A tryptophan in a helix of TusB, an archaeal sulfurtransferase complex subunit, marked the site addressed by this nanobody. All structures were predicted, and the changes in binding came from a computational assessment of those interfaces, not from measurement.

Target sequence: MSTLFVIGRPLETETVLATMEGLVAKGEEVHVIFVQGGVVNAADEKLMRRMSFASSLSCLDADAEVIDGVKRVDYLGWVRLIEECEKMVSWT

Starting nanobody: EVQLAESGGGLVEPGGSLRLSCAASGRTDSIYYVGWGRQAPGKQRELVATILMGVLIIYVDSVKGRFTISRDNAKNTVYLQMNSLKPEDTAVYYCNAYDEVEEGIYERSWGQGTQVTVSS

Backbone model:
């Protein structure tokens, strides 16, 4: 089972992170894409290290400064992530 | 849950046209994503065209200018108009959709596929 998390705002609480970790603990893959207002997360070094459990971390912003390990993608890249995953969760 | 049914496939000569339909039934009010993919014999399934968030239309380069994805909300149907067909377009075409099953949680549904064969 693979789940794409679409994060459209700054991550301010542990709730969504705990959900992601719960899925990984069950042996599921978690993929994350930061969109819209959520792109600020991709430049947060502590947060990106905290999220190293994810199978992939992506940012929908070609010009954003991102921490090493975060992939900048365009809309085609977002669609490919959607196509790779079986479930999607939106936190926007 | 959403059920998807593809139709409109067939045998066509190179340069010809076909229109595929993907009819959605069940819970159709909250479809977030709908797309067409295809799988040729011996190859992996590949993306063709999609409508993301109901408004963003994305095509892969190999079909740009030849294929058009569109939607009829009254019929809960998504279409793929395929023009200038080539032998390399031969594949089983599948539609898929993400539907909101709980607030913020989406599940994917696939159709069973429709065969498109382009042969001289």
């Amino acid at each position: 089972m693979s789940t794409l998390f679409v994060i459209g705002r700054p991550l301010e609480t542990e709730t969504v992170l705990a959900t992601m970790e719960g899925l990984v603990a069950k042996g599921e893959e978690v993929h994350v894409i930061f969109v819209q207002g959520g792109v600020v997360n991709a430049a947060d070094e502590k947060l990106m290290r905290r999220m190293s459990f994810a199978s992939s971390l992506s940012c929908l912003d070609a010009d954003a400064e991102v921490i090493d390990g975060v992939k900048r993608v365009d809309y085609l890249g977002w669609v490919r992530l959607i196509e790779e995953c079986e479930k999607m969760v939106s936190w926007t | 849950e959403v059920q998807l049914a593809e139709s409109g496939g067939g045998l066509v000569e190179p340069g010809g046209s076909l229109r595929l339909s993907c009819a959605a039934s069940g819970r159709t009010d909250s479809i977030y994503y709908v797309g067409w993919g295809r799988q040729a014999p011996g190859k992996q399934r590949e993306l063709v065209a999609t409508i993301l968030m109901g408004v963003l239309i994305i095509y892969v380069d190999s079909v740009k200018g030849r294929f058009t994805i569109s939607r009829d909300n009254a019929k809960n149907t998504v279409y793929l108009q395929m023009n200038s067909l080539k032998p390399e377009d031969t594949a089983v075409y599948y539609c898929n959709a993400y539907d909101e099953v709980e607030e913020g949680i989406y599940e994917r549904s696939w159709g069973q596929g429709t065969q498109v064969t382009v042969s001289s």

Each chain was numbered sequentially, without an antibody scheme. The tryptophan, Trp78, shared its helix with target Tyr75, Leu76, Val79, Ile82 and Glu83. Binder CDR1, CDR2 and framework Leu47 covered this helix, while CDR3 reached from its end to the target strand spanning Lys87 to Ser90.

The first mutant, Y98W, replaced a CDR3 tyrosine that lay against target Ile82, Glu86, Lys87 and Met88 and hydrogen-bonded to the backbone of Ile82 and Cys85. The mutation was predicted to leave binding about as tight and was not kept. Tryptophan lost the hydrogen bonds but added packing against Cys85, changes that may have offset each other.

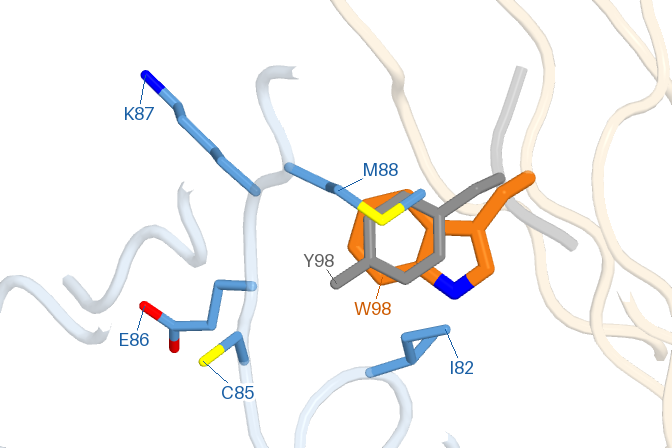
Y98W, with the old side chain in gray, the new one in orange, and target Ile82 and Cys85 to Met88 in blue. Each close-up shows one of several predicted models, with close polar atoms joined by dashes; the text goes by what most predictions agree on, which may be fewer bonds.

G104E altered a CDR3 glycine whose backbone was hydrogen-bonded to that of target Ser90. In this mutant, predicted binding was weaker than in the starting design. The bond persisted and binder Arg108 gained a backbone bond to target Glu86, so the contacts did not explain the decline.

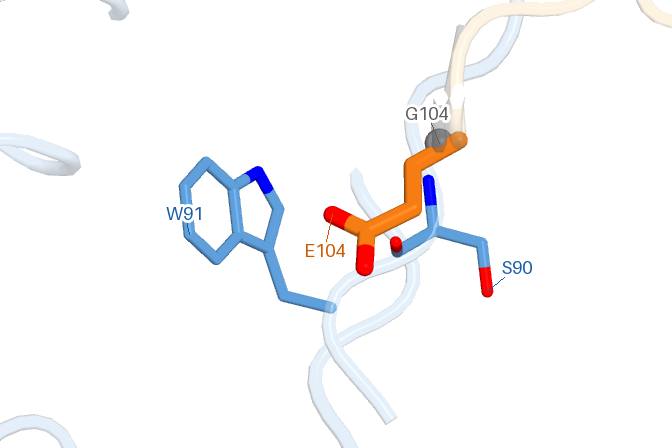
G104E beside target Ser90 and Trp91.

L56I/Y98Q/Y106H changed Tyr98 along with CDR2 Leu56, which touched target Tyr75, and CDR3 Tyr106, which met target Met88 through packing and a backbone hydrogen bond. Computed affinity was roughly maintained, and the starting design stayed. Gln98 touched only Met88, and binder Arg108 lost its salt bridge to target Glu83. New contacts from His106 to target Val89 and Ser90 may have compensated.

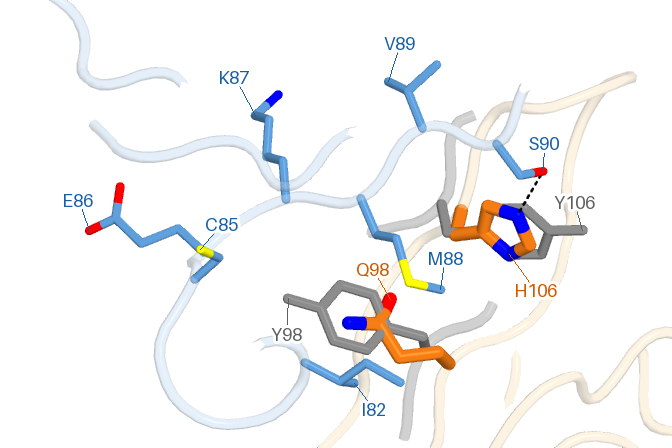
Y98Q/Y106H with target Ile82 and Cys85 to Ser90.

N96E/Y98H/Y106D was examined next, replacing the same two tyrosines and CDR3 Asn96, a hydrogen-bond partner of target Glu83. Modelled binding was greatly diminished. No reliable pose emerged, although two new acidic groups might have been repelled by target Glu83 and Glu86.

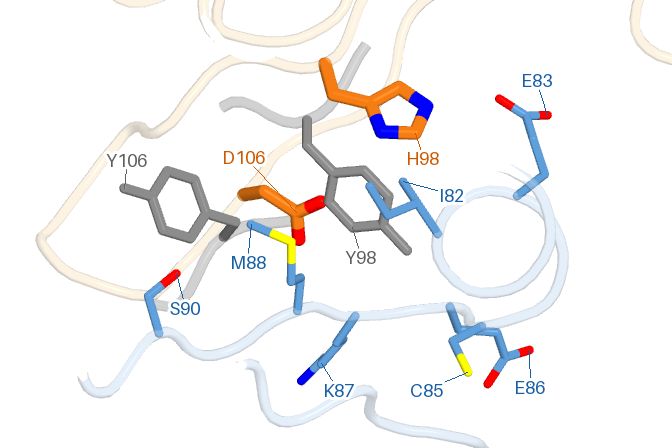
Y98H/Y106D with target residues including Glu83, Glu86 and Met88.

L52F/N96Y/G104L altered CDR2 Leu52, which rested on target Trp78, and the residues bonded to target Glu83 and Ser90. The mutant was expected to bind less tightly. Phe52 additionally reached target Ile82 and Leu104 met target Trp91, but Tyr96 found no stable partner, and binder Tyr32 and Tyr33 lost some of their original contacts. The added bulk may have unsettled the fit.

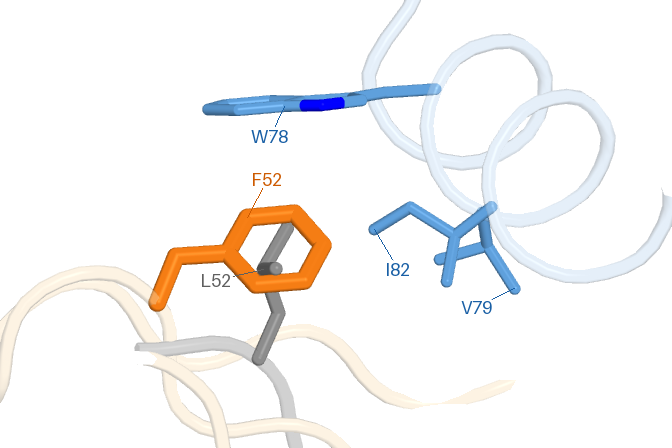
L52F beside target Trp78, Val79 and Ile82.

L52P/N96R again replaced the leucine on target Trp78 and the asparagine at target Glu83. In this mutant, the predicted association was far weaker, and the binder could not be placed with confidence. Proline may have distorted CDR2, or arginine may have been too large despite its complementary charge.

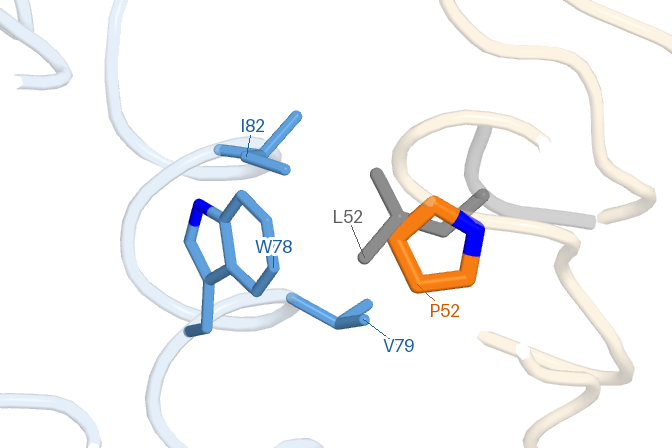
L52P beside target Trp78, Val79 and Ile82.

G104L was then tested alone at the glycine paired with target Ser90. Predicted affinity worsened. Leucine kept the backbone bond and added contact with target Trp91, so the cost may have lain in a loop conformation that suited glycine.

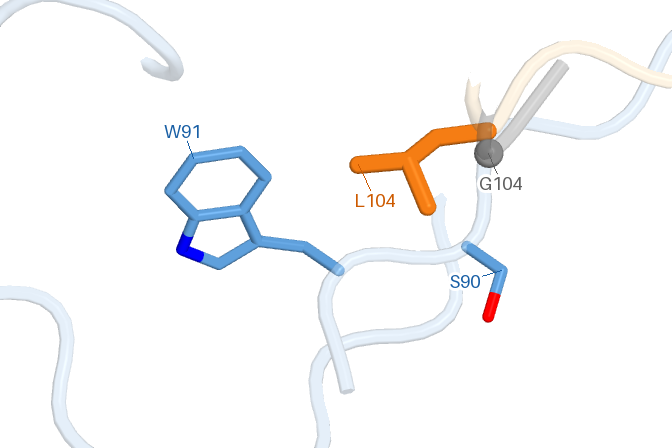
G104L beside target Ser90 and Trp91.

Y33T/L56I changed the leucine on target Tyr75 and CDR1 Tyr33, which covered target Val79, Ile82 and Glu83 and hydrogen-bonded to the glutamate. Modelled binding was enhanced, making this the best design so far. Thr33 touched only Ile82, Ile56 stayed on Tyr75, and binder Asn96 lost its bond to Glu83. However, binder Tyr32, Leu52 and Ile105 gained contacts with target Trp78, Tyr75 and Lys87, respectively. A smaller residue at 33 may have let the loops settle against the target, although neither mutation was tested alone.

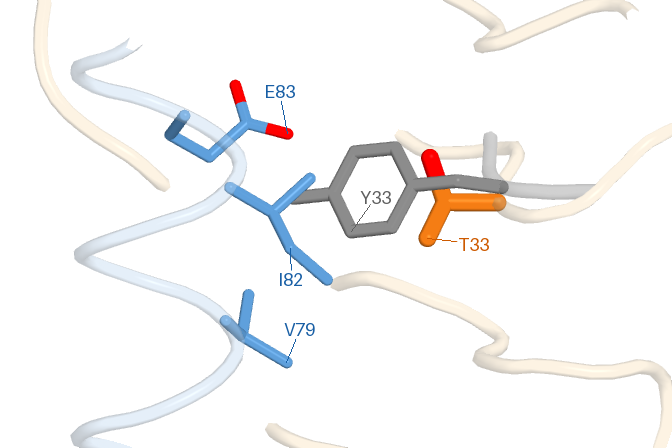
Y33T beside target Val79, Ile82 and Glu83.

On this background, Y32F/I58M altered CDR1 Tyr32, which spanned target Trp78 and Met88, and CDR2 Ile58, which touched target Tyr75, Leu76 and Val79. The pair was predicted to leave the nanobody binding far less tightly. Both new residues kept those partners, and only the contact from binder Ile105 to target Lys87 disappeared, leaving the size of the decline unexplained.

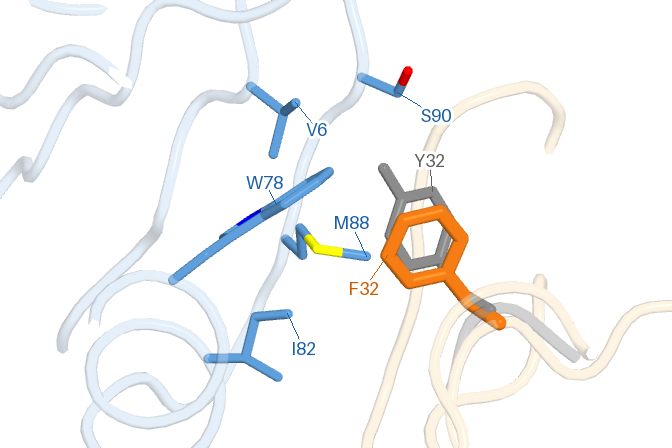
Y32F with target residues including Trp78, Ile82 and Met88.

G104L was revisited on the same background, where glycine still paired with target Ser90. In this mutant, computed binding was far weaker than in the best design so far. Leucine again retained the bond and reached target Trp91, while binder Ile105 left target Lys87. A conformational preference for glycine remained plausible.

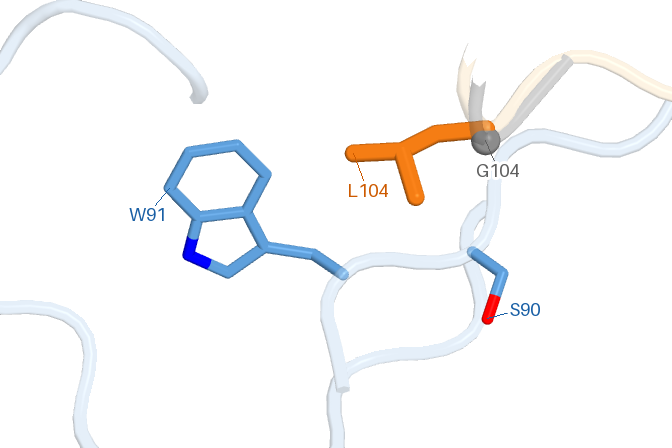
G104L with target Ser90 and Trp91.

Y98F removed the hydroxyl from the tyrosine bonded to the backbone of target Ile82 and Cys85. Predicted affinity improved, and the mutation was carried forward. Phenylalanine gave up those bonds but still lay against target Ile82, Glu86, Lys87 and Met88, suggesting that the hydroxyl had not repaid the cost of its burial. Binder Ile105 lost its contact here too, making that loss an unlikely explanation for the two preceding declines.

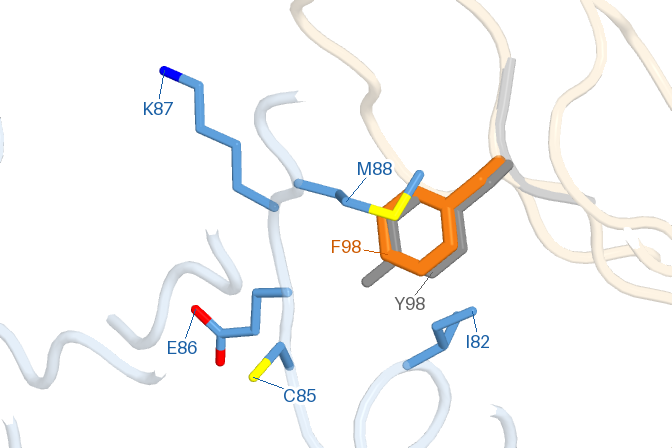
Y98F with target Ile82 and Cys85 to Met88.

Y32L/T33S shortened two CDR1 residues, the first touching target Trp78 and Met88 and the second Ile82. Modelled binding was greatly diminished. Leu32 retained only Met88, Ser33 scarcely reached Ile82, and binder Phe98 lost contact with Met88. The smaller side chains probably left this hydrophobic surface poorly covered.

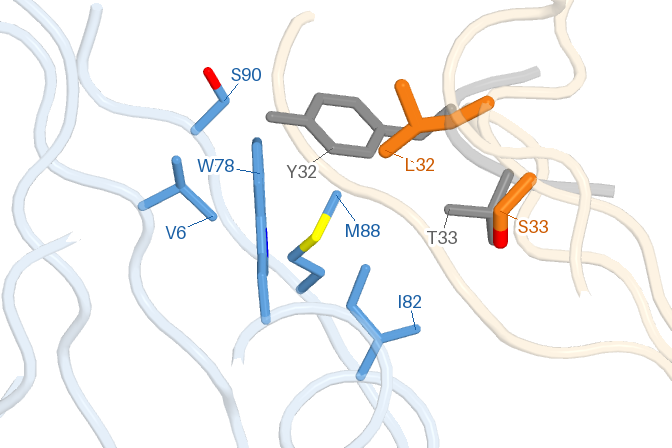
Y32L/T33S with target residues including Trp78, Ile82 and Met88.

I56Y/G104Y introduced tyrosines at the positions contacting target Tyr75 and Ser90. The mutant was expected to bind less tightly. Both contacts survived, and Tyr104 added one with target Trp91. The result fitted the apparent preference for glycine, although Tyr56 could also have contributed.

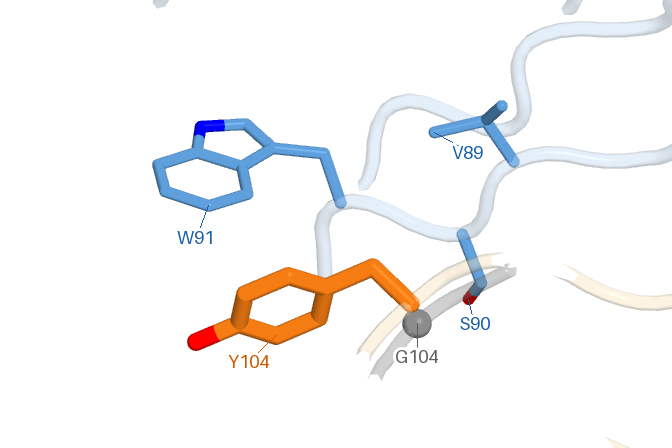
G104Y beside target Val89, Ser90 and Trp91.

F98V replaced the ring lying against target Ile82, Glu86, Lys87 and Met88. In this mutant, predicted binding was weaker than in the best design so far. Valine only grazed Ile82 and Met88 and was presumably too short to fill the space between helix and strand.

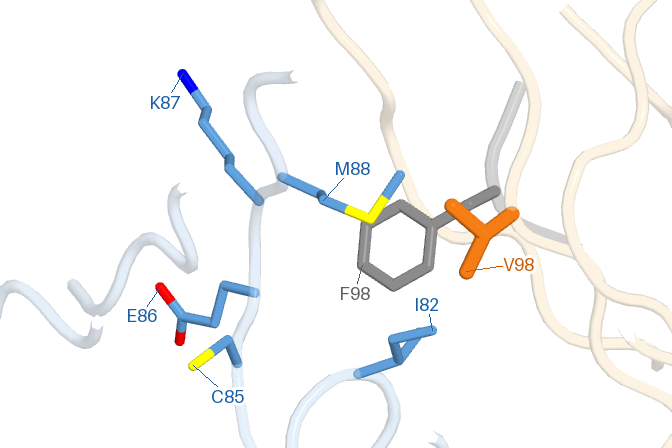
F98V with target Ile82 and Cys85 to Met88.

M53L/I58V/F98W changed the same ring and two CDR2 residues, Met53 on target Trp78 and Ile58 on target Tyr75, Leu76 and Val79. Computed affinity improved, and this became the best design so far. Trp98 kept the phenylalanine's partners, added target Cys85 and hydrogen-bonded to target Glu83. Val58 retained its position's contacts, Leu53 largely withdrew from Trp78, and binder Tyr32 replaced Thr33 against target Ile82. The larger ring plausibly helped, but tryptophan had been neutral in the starting design, and its effect here could not be separated from the CDR2 mutations.

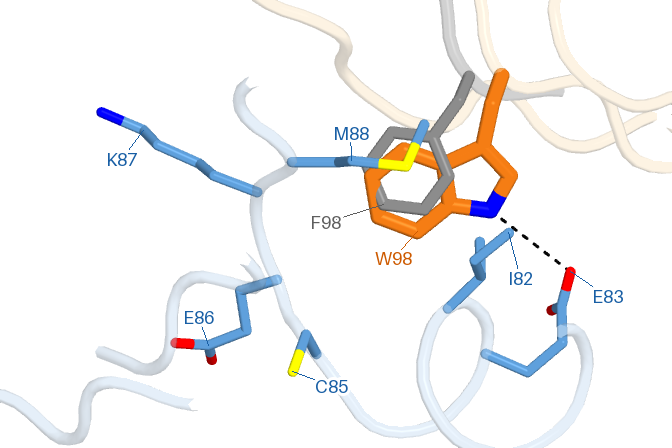
F98W with target Ile82, Glu83 and Cys85 to Met88.

N96H was examined at an asparagine that by now only brushed target Glu83. Modelled binding was essentially unaffected, and the mutation was not kept. Histidine lay against Glu83 and hydrogen-bonded to it, perhaps gaining little because binder Trp98 and Arg108 already engaged that residue.

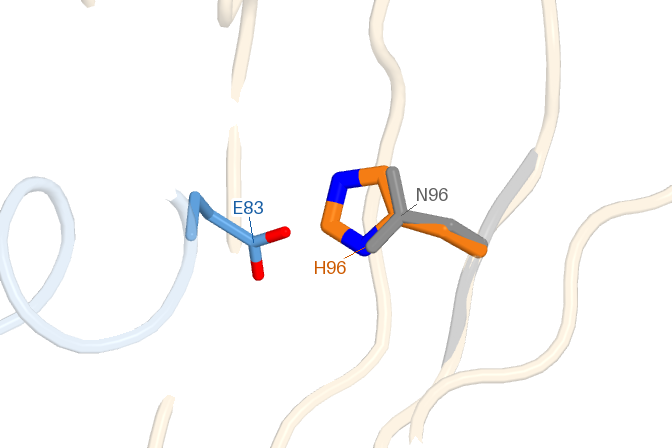
N96H beside target Glu83.

Y59L/G104F/R108L altered CDR2 Tyr59, in marginal contact with target Leu76, the glycine paired with target Ser90, and the CDR3 arginine salt-bridged to target Glu83. The mutant was predicted to bind far less tightly, and its pose was uncertain. Removal of the positive charge and loss of the glycine were both plausible causes.

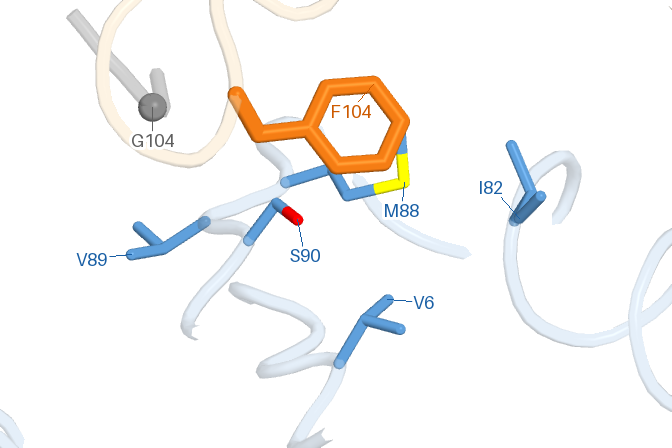
G104F, laid onto the earlier design's pose, with target residues including Met88, Val89 and Ser90.

W98H replaced the tryptophan that bonded to target Glu83 and touched Ile82 and Cys85 to Met88. In this mutant, the computed association was weaker. Histidine touched only Ile82, and binder Arg108 lost its salt bridge, suggesting that a small polar ring could not support this part of the interface.

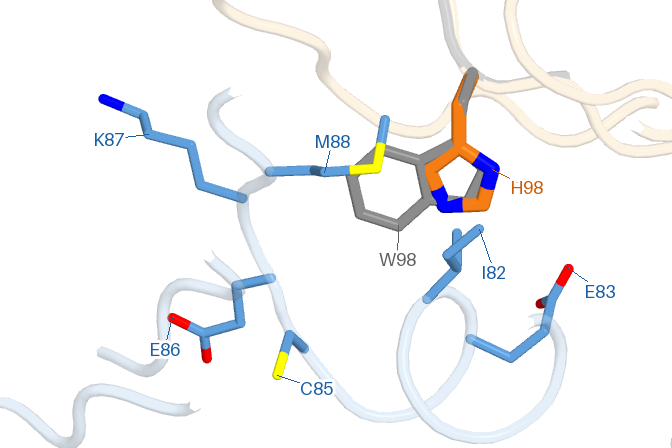
W98H with target Ile82, Glu83 and Cys85 to Met88.

Y32F/N96P/E107L changed the tyrosine on target Trp78, Ile82 and Met88, together with CDR3 Asn96 and Glu107, which lightly touched target Glu83 and Lys87, respectively. Predicted affinity worsened sharply. Leu107 met target Glu86, but Phe32 kept only Met88, Pro96 had no consistent contact, and binder Trp98 lost its hold on target Glu83, Cys85 and Glu86. Proline may have distorted the base of CDR3, and the missing hydroxyl at 32 may also have mattered.

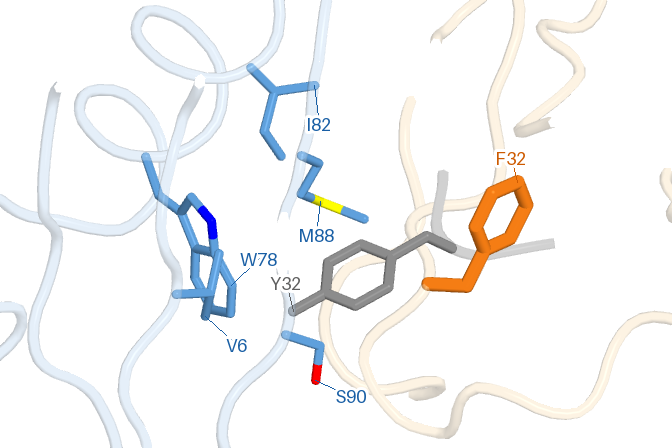
Y32F beside target Val6, Trp78, Ile82, Met88 and Ser90.

The best design overall carried Y33T/M53L/L56I/I58V/Y98W. Its interface was modelled with confidence, and it was predicted to bind far better than the starting nanobody.

Final sequence: EVQLAESGGGLVEPGGSLRLSCAASGRTDSIYTVGWGRQAPGKQRELVATILLGVIIVYVDSVKGRFTISRDNAKNTVYLQMNSLKPEDTAVYYCNAWDEVEEGIYERSWGQGTQVTVSS

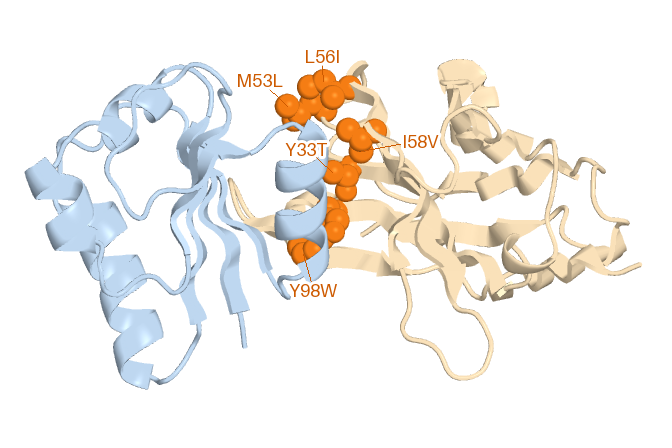
The final complex, with the target in pale blue, the binder in pale orange, and side chains differing from the start as orange spheres.

Overall, the predictions favored a binder that covered the target helix from Tyr75 to Val79 with medium or small side chains, namely Leu47, Thr50, Leu52, Ile56 and Val58. Binder Tyr32 bridged target Trp78, Ile82 and Met88, with a compact threonine beside it. At binder position 98, where the target helix gave way to the strand, a large aromatic ring was preferred: phenylalanine surpassed tyrosine, and tryptophan served in the best combination. The favored polar contacts joined binder Arg108 and Trp98 to target Glu83, and the backbones of binder Gly104 and Tyr106 to target Ser90 and Met88.

The predictions disfavored replacing Gly104, even when this added contacts, and shrinking position 98 to valine or histidine. Mutants that replaced Tyr32 or Arg108, put proline at 52 or 96, or placed acids at 96 and 106 all had far weaker predicted binding, although each carried several mutations and no single one could be held responsible.